User: A methionine sits in a loop of my target, a DUF3303 domain-containing protein from Vibrio, and side chains from two helices of a 72-residue minibinder gather around it.

The target sequence is: MYLLCRNKIMDYQVWRDYFNVNTISYEEAGLMIKSLWHEASSTQSEFNVFCMFKVCDPKKAKSFLNAPELIQQQTKAGVIEKEHHFLDELPHFIRH

The starting binder is: DSVLDIDLDALSFRELLKIGAHADTVEEMKAYYKALKRLYKKAKADGEDPETVRQIKKFKDNWKQIVEYHSN

Predicted structure:
Amino acid sequence: MYLLCRNKIMDYQVWRDYFNVNTISYEEAGLMIKSLWHEASSTQSEFNVFCMFKVCDPKKAKSFLNAPELIQQQTKAGVIEKEHHFLDELPHFIRH
Amino acid sequence: DSVLDIDLDALSFRELLKIGAHADTVEEMKAYYKALKRLYKKAKADGEDPETVRQIKKFKDNWKQIVEYHSN
């Protein structure tokens, strides 16, 4: 199971500083960081970050994502919009 | 330094964002929120880019909820 998050942020450097400090909190919630991207069309006034996690503990991850403390920390990091999707893998479609 | 000891209106936008991390007491959170309200009014009055004004409004409104959560 994977978790895909999109965060719209006001300033990448401010957000990145918060993200780097809080990586241990994600690990304690059973979330292993797999990839970090920004939307290719991001501008200074519209910046979207995407993060992919492997979900090692779905119960902890769901509780963590709904915790008021996380929501407030994300607001302090300059996150103004967010969405997330828990994902199951489809059969492999990588071509040889 | 405390959020209460800083002239928040003299900060750059990035500096203002960073200071928000240090607003830990209800008094500090209220002072920070009031500064965001002033920033929003100034951004509108100065005719700043509409998307920037919308983002400032959203950030301000999210901070209002933080203040309300920590207020009895």
């Amino acid at each position: 199971m994977y978790l895909l998050c999109r965060n719209k942020i006001m300033d990448y450097q401010v957000w990145r500083d918060y993200f780097n400090v809080n990586t241990i909190s994600y690990e304690e919630a059973g979330l292993m960081i797999k990839s970090l991207w920004h939307e290719a069309s991001s501008t200074q006034s519209e910046f979207n970050v995407f993060c992919m996690f492997k979900v090692c503990d779905p119960k902890k991850a769901k509780s963590f994502l709904n915790a008021p403390e996380l929501i407030q920390q994300q607001t302090k990091a300059g996150v103004i919009e967010k969405e997330h999707h828990f994902l199951d893998e489809l059969p492999h479609f990588i071509r040889h | 330094d405390s959020v209460l000891d800083i002239d928040l209106d003299a900060l750059s936008f990035r500096e203002l964002l960073k200071i928000g991390a240090h607003a830990d007491t209800v008094e500090e959170m209220k002072a920070y929120y009031k500064a965001l309200k002033r920033l929003y009014k100034k951004a509108k009055a100065d005719g700043e880019d509409p998307e920037t004004v919308r983002q400032i409004k959203k950030f301000k409104d999210n901070w209002k909820q933080i203040v309300e959560y920590h207020s009895n």

How do they meet?

Expert: Binder helix 1 lies against that methionine, M10, and the target's D11, V14 and Y18. Helix 3 also reaches M10 and runs along the target stretch from P68 to I80. All structures and binding changes discussed here are computed predictions, not experimental observations.

User: Binder F13 rests on target M10. What does F13->L do?

Expert: It is expected to enhance affinity, so this variant becomes the working design. Leucine still touches M10, and binder F59 gains contact with target G78. A smaller hydrophobic side chain may let the helices settle more comfortably around the methionine.

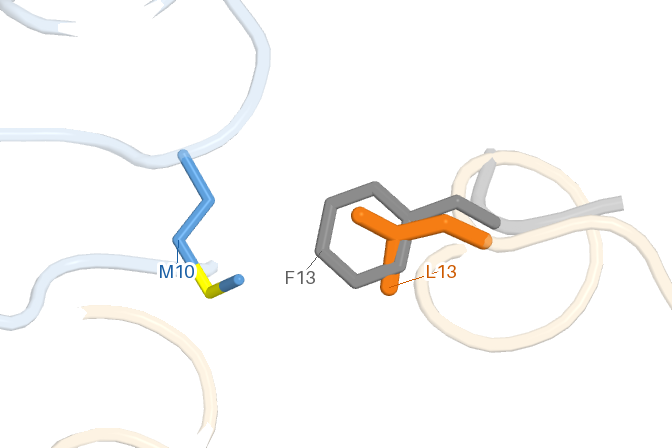
F13->L beside target M10, with the old side chain gray, the new one orange and the target residue blue. These views use one predicted model apiece and draw its polar contacts as dashes; the description keeps to bonds found in a majority of the models.

User: In helix 3, I66 lies against target Q72 and T75. How does I66->Y fare?

Expert: The mutation is predicted to destabilize the complex greatly. Tyrosine keeps Q72 and hydrogen-bonds to target K76, but leaves T75, while binder W63 loses its contact with K76. The bulky ring probably disrupts more packing than its hydrogen bond repays.

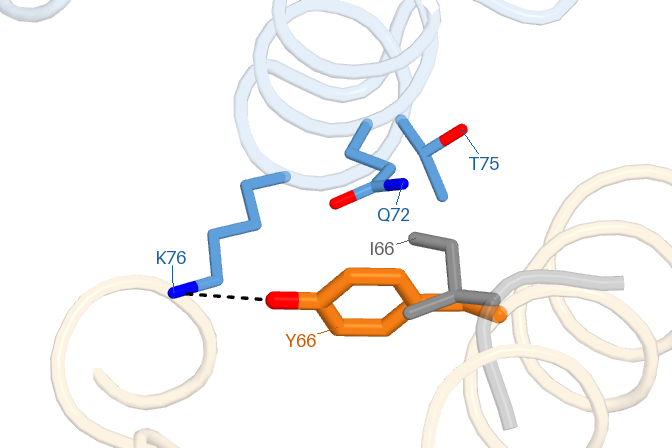
I66->Y with target Q72, T75 and K76.

User: R14, in helix 1, forms a salt bridge with target D11. What about R14->P?

Expert: Reduced affinity is expected. Proline only grazes target D11 and V14, and the salt bridge is gone. Losing the charge is a likely cause, and proline, which lacks a backbone amide hydrogen, may also strain the helix.

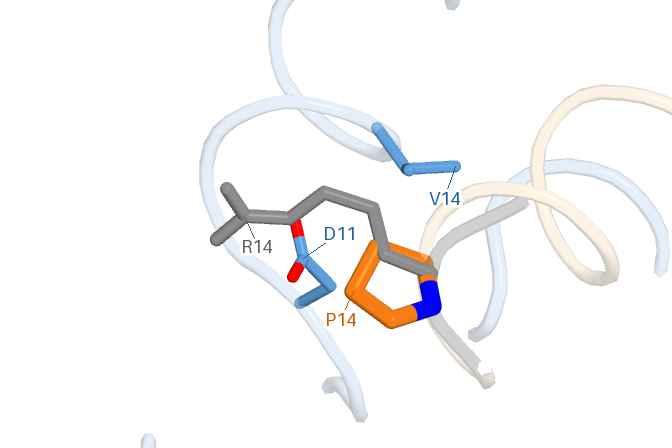
R14->P near target D11 and V14.

User: One turn along, L17 sits against target M10 and V14. What happens with L17->F?

Expert: It is expected to reduce affinity sharply. No reliable binding arrangement emerges, so the new contacts are unknown. One possibility is that the space between M10 and V14 cannot take a rigid aromatic ring.

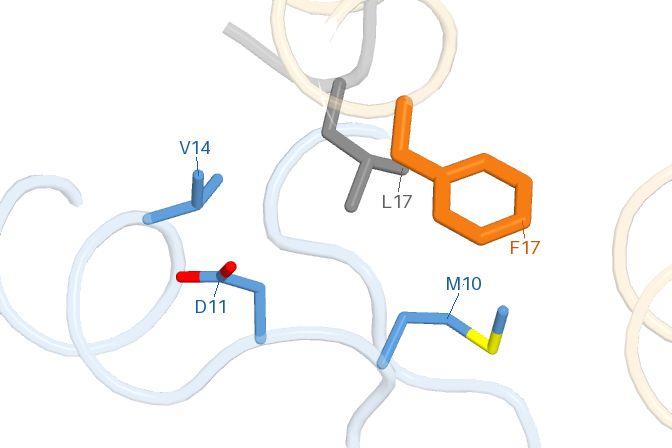
L17->F with target M10, D11 and V14.

User: A21, also in helix 1, touches target Y18. And A21->F?

Expert: This is predicted to stabilize the complex, and it joins L13 in the working design. Phenylalanine keeps Y18 and also reaches target K76 and A77. Spanning these helical parts of the target plausibly buries enough surface to outweigh the lost salt bridge between binder D24 and K76.

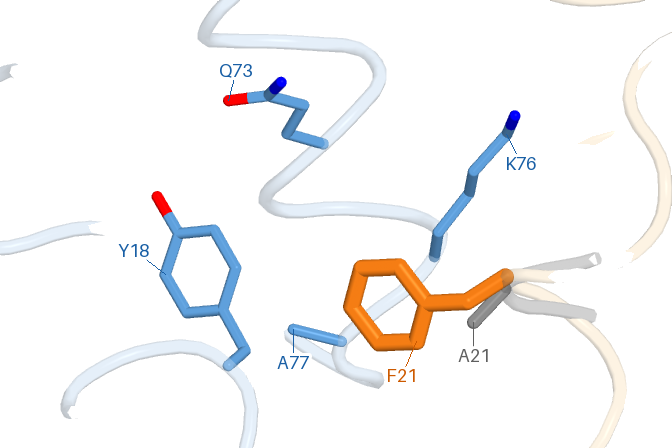
A21->F among target Y18, Q73, K76 and A77.

User: What does I66->S do, given that isoleucine contacts target Q72 and T75?

Expert: The variant is expected to reduce affinity, so I66 stays. Serine hardly reaches either residue, and binder N62 loses contact with T75, although binder D24 regains its salt bridge. A small polar side chain probably leaves uncovered the surface that isoleucine buries.

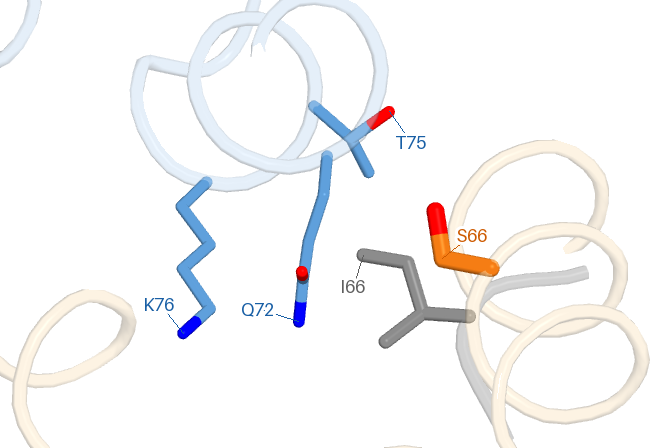
I66->S beside target Q72, T75 and K76.

User: Near the end of helix 3, H70 hydrogen-bonds to target Q72. How does H70->Q compare?

Expert: Predicted affinity is essentially unchanged, and the working design keeps histidine. Glutamine preserves the hydrogen bond and also leans on Q72, suggesting that an amide can stand in for the histidine ring as a polar partner.

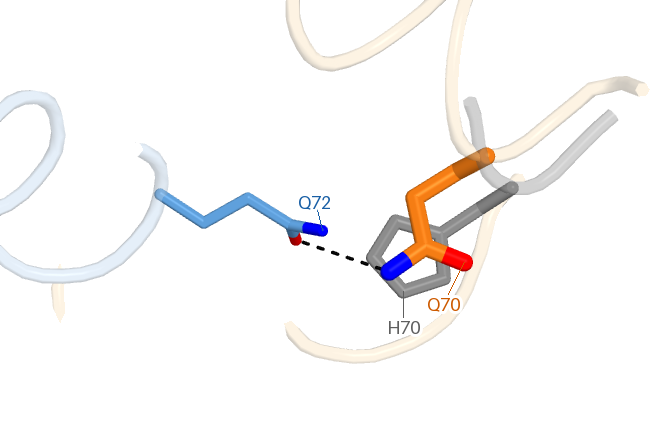
H70->Q next to target Q72.

User: F59, in helix 3, nestles against target M10 and G78. What follows from F59->T?

Expert: The complex is predicted to be strongly destabilized. The binder cannot be placed with confidence, so any explanation is tentative, but threonine is probably too small and polar to replace the ring beside M10.

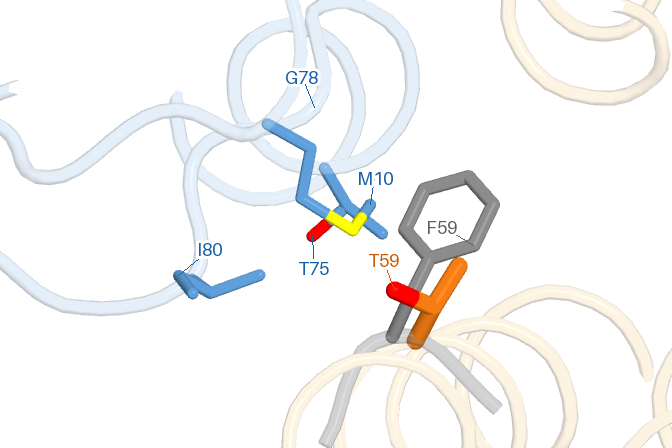
F59->T with target M10, T75, G78 and I80.

User: And H70->N, at the histidine that hydrogen-bonds to target Q72?

Expert: No appreciable change in affinity is expected, so H70 remains. Asparagine also bonds to Q72, which suggests that this interaction matters more than the particular side chain supplying it.

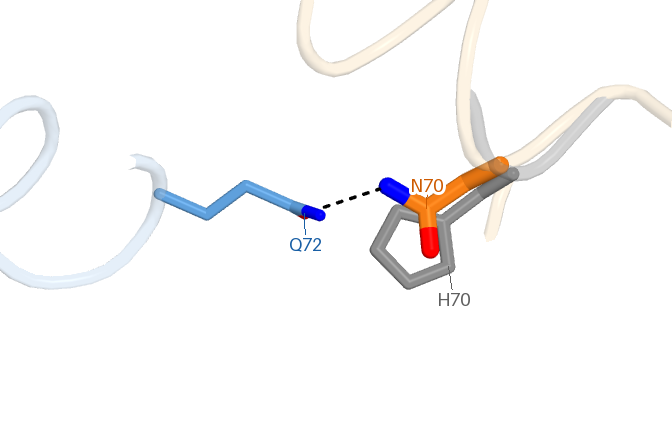
H70->N next to target Q72.

User: L17 spans target M10 and V14. What is the effect of L17->A?

Expert: It is predicted to destabilize the complex. Alanine retains M10 but loses V14, while binder F59 comes away from M10 and binder Q55 from target I80. With phenylalanine also disfavored, leucine seems to have a suitable size to fill this space and support the neighboring packing.

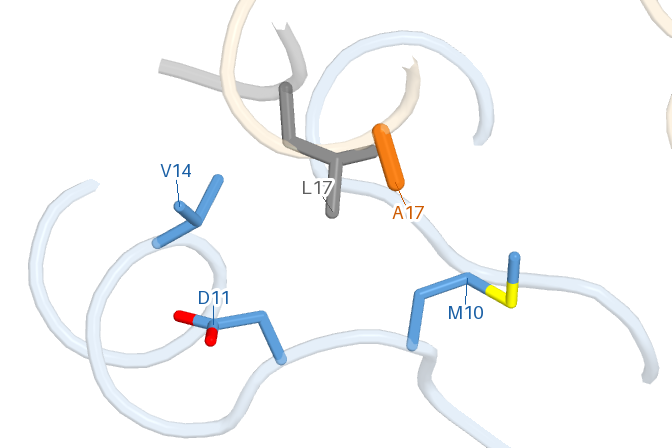
L17->A with target M10, D11 and V14.

User: Q55, in helix 3, hydrogen-bonds to the backbone of target S45 and touches target I80. What about Q55->T?

Expert: Enhanced affinity is expected, and T55 is carried forward with L13 and F21. Threonine gives up the hydrogen bond but contacts both I80 and target M10. Its short, branched side chain likely suits this hydrophobic patch. Elsewhere, binder R14 gains target Q13 and binder I66 gains target K76, although binder A23 loses its backbone hydrogen bond to K76.

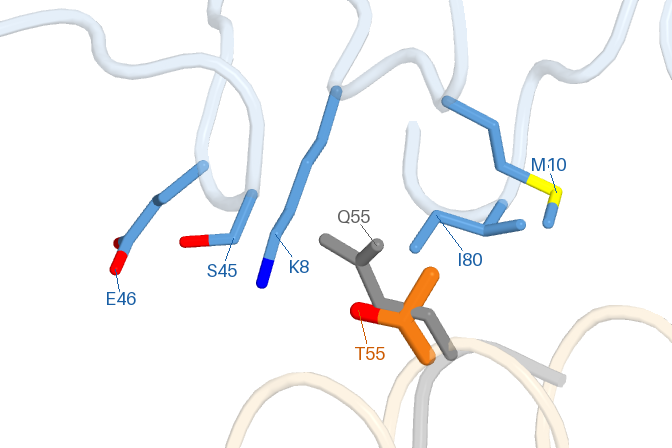
Q55->T among target K8, M10, S45, E46 and I80.

User: Binder F21 now meets target Y18, K76 and A77. How does F21->V do?

Expert: This mutation is expected to reduce affinity substantially. Valine reaches only Y18. Binder A23 and D24 recover their polar links to K76, but these apparently cannot replace the ring's packing. Valine is also a relatively poor helix former.

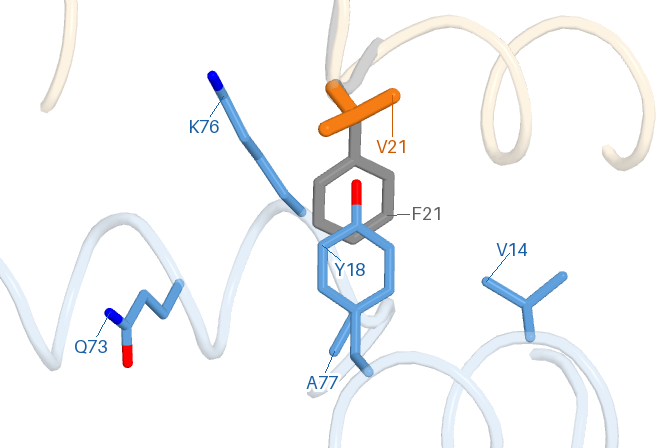
F21->V with target V14, Y18, Q73, K76 and A77.

User: I66 currently touches target Q72, T75 and K76. What does I66->M bring?

Expert: It is predicted to destabilize the complex. Methionine touches the same residues, so its own contacts do not explain the result, though binder R14 and K18 lose packing over in helix 1. Considering tyrosine and serine too, isoleucine's compact hydrophobic shape may be what fits.

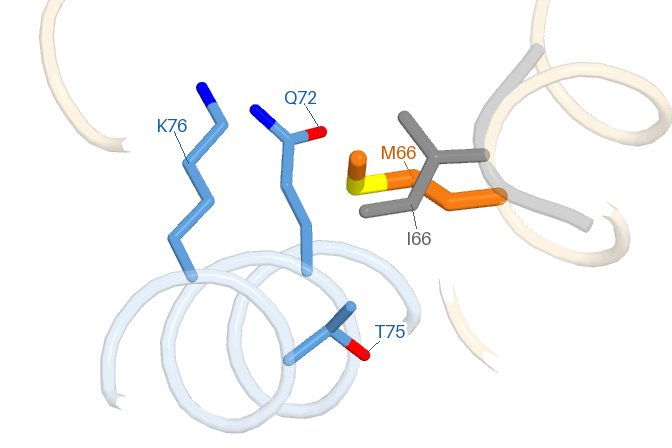
I66->M beside target Q72, T75 and K76.

User: R54, in helix 3, lies near another positive charge, target K8. What happens with R54->E?

Expert: The predicted stability of the complex stays about level, and R54 is retained. Glutamate removes the like-charge pairing but finds no lasting partner on the target. The position is probably too peripheral for its charge to count for much.

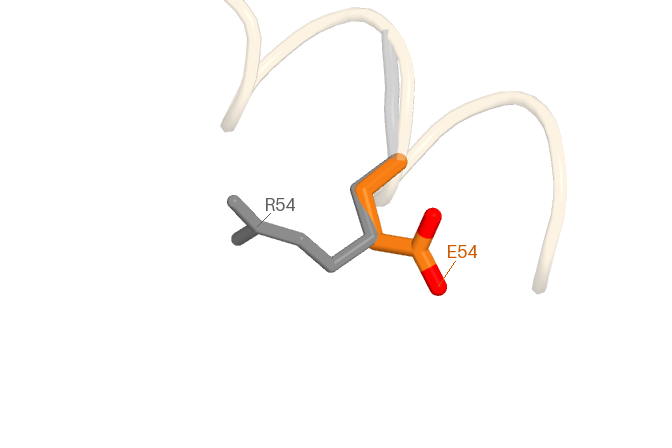
R54->E, with no target residue close enough to be drawn.

User: W63, on the same helix, lies against target T75 and K76. And W63->Q?

Expert: A large reduction in affinity is expected. The variant's placement on the target is too uncertain for its contacts to be read. Presumably glutamine cannot supply the broad surface that tryptophan lays against the carbon atoms of T75 and K76.

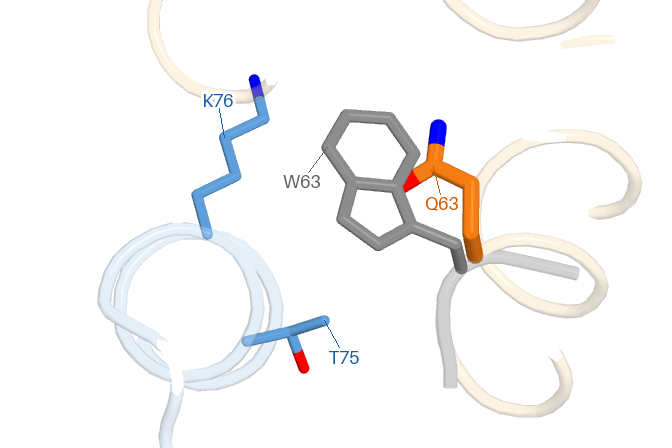
W63->Q laid onto the earlier design's pose, with target T75 and K76.

User: What about F21->W, where phenylalanine contacts target Y18, K76 and A77?

Expert: The variant is predicted to destabilize the complex. Tryptophan keeps those partners, adds target Q73 and hydrogen-bonds to the K76 backbone. However, binder F59 loses target I80 and binder W63 loses target T75. The larger ring may make room for itself at the expense of helix 3.

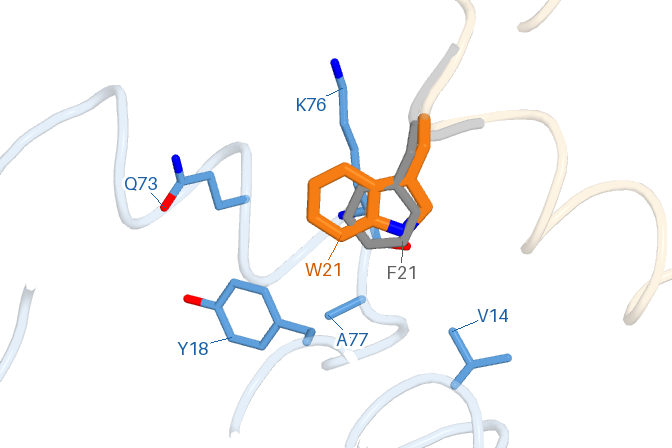
F21->W among target V14, Y18, Q73, K76 and A77.

User: In the working design, K58 of helix 3 rests on target E81 and forms a salt bridge with it. How does K58->I fare?

Expert: It is expected to reduce affinity. Isoleucine contacts target I80 instead, and binder R14 and K18 lose some packing. The new hydrophobic contact seemingly does not make up for the charge pair.

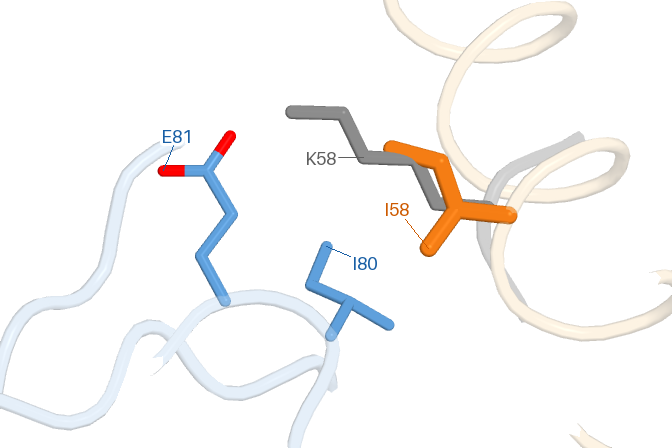
K58->I beside target I80 and E81.

User: H70 still has its hydrogen bond to target Q72. What does H70->T do?

Expert: The prediction is a destabilized complex. Threonine merely brushes Q72, without the hydrogen bond. Its hydroxyl probably sits too close to the backbone to reach a partner that histidine, glutamine and asparagine can all engage.

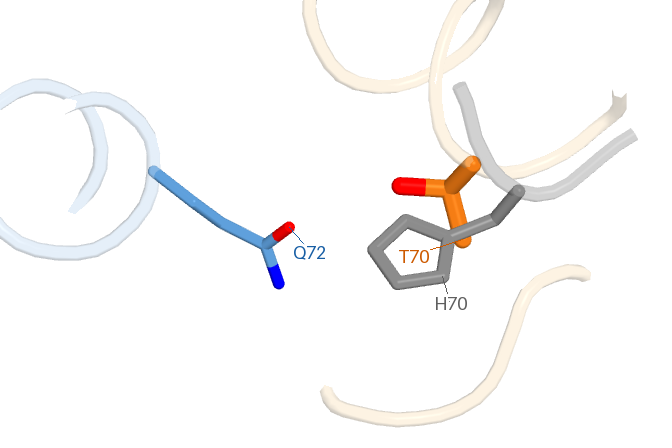
H70->T next to target Q72.

User: And F21->E, replacing the ring that lies on target Y18, K76 and A77?

Expert: That is predicted to destabilize the complex severely. Glutamate touches only K76 and forms no salt bridge with it. A charged group is likely a poor match for the nonpolar surfaces of Y18 and A77, even with a lysine nearby.

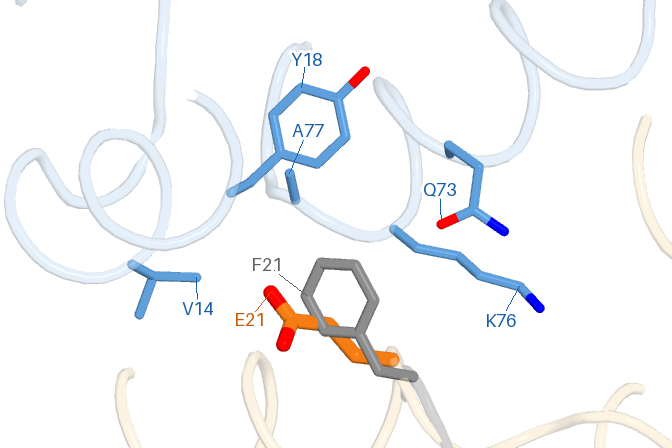
F21->E with target V14, Y18, Q73, K76 and A77.

User: Which design comes out best overall?

Expert: The one carrying F13->L, A21->F and Q55->T. Together these mutations are expected to enhance affinity greatly over the starting binder, and the interface is modelled with confidence.

Its sequence is: DSVLDIDLDALSLRELLKIGFHADTVEEMKAYYKALKRLYKKAKADGEDPETVRTIKKFKDNWKQIVEYHSN

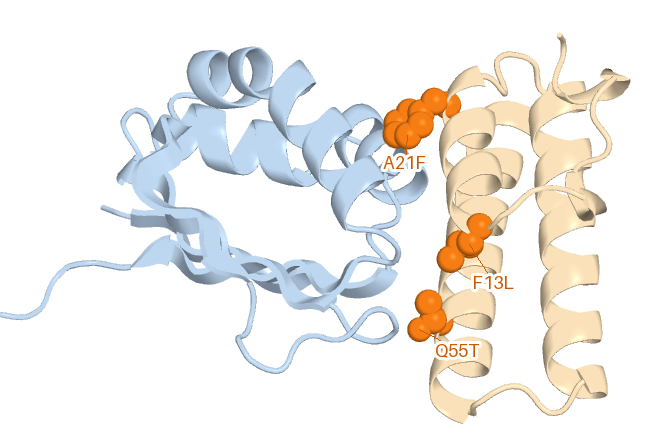
The whole final complex, with the target pale blue, the binder pale orange and the side chains that differ from the start as orange spheres.

User: So what does this target want from a binder?

Expert: The predictions favor a closely fitted, largely hydrophobic cluster around target M10, made of binder L13, L17, T55 and F59, with the latter pair also covering target I80. They also favor phenylalanine at binder position 21, spanning target Y18, K76 and A77, and the broad W63 and compact I66 against target T75 and K76.

Around that core, they favor positive side chains at binder positions 14 and 58, facing target D11 and E81, and a side chain at 70 that can hydrogen-bond to target Q72, whether histidine, glutamine or asparagine. Binder position 54 tolerates a charge reversal.

They argue against aromatic bulk or very small residues at 17 and 66, methionine at 66, smaller polar replacements for the rings at 59 and 63, proline at 14, and valine, glutamate or tryptophan at 21. In these predictions, an added contact or hydrogen bond is no guarantee of a gain, and side chains appear to do best when they fill their own space without unsettling the core around them.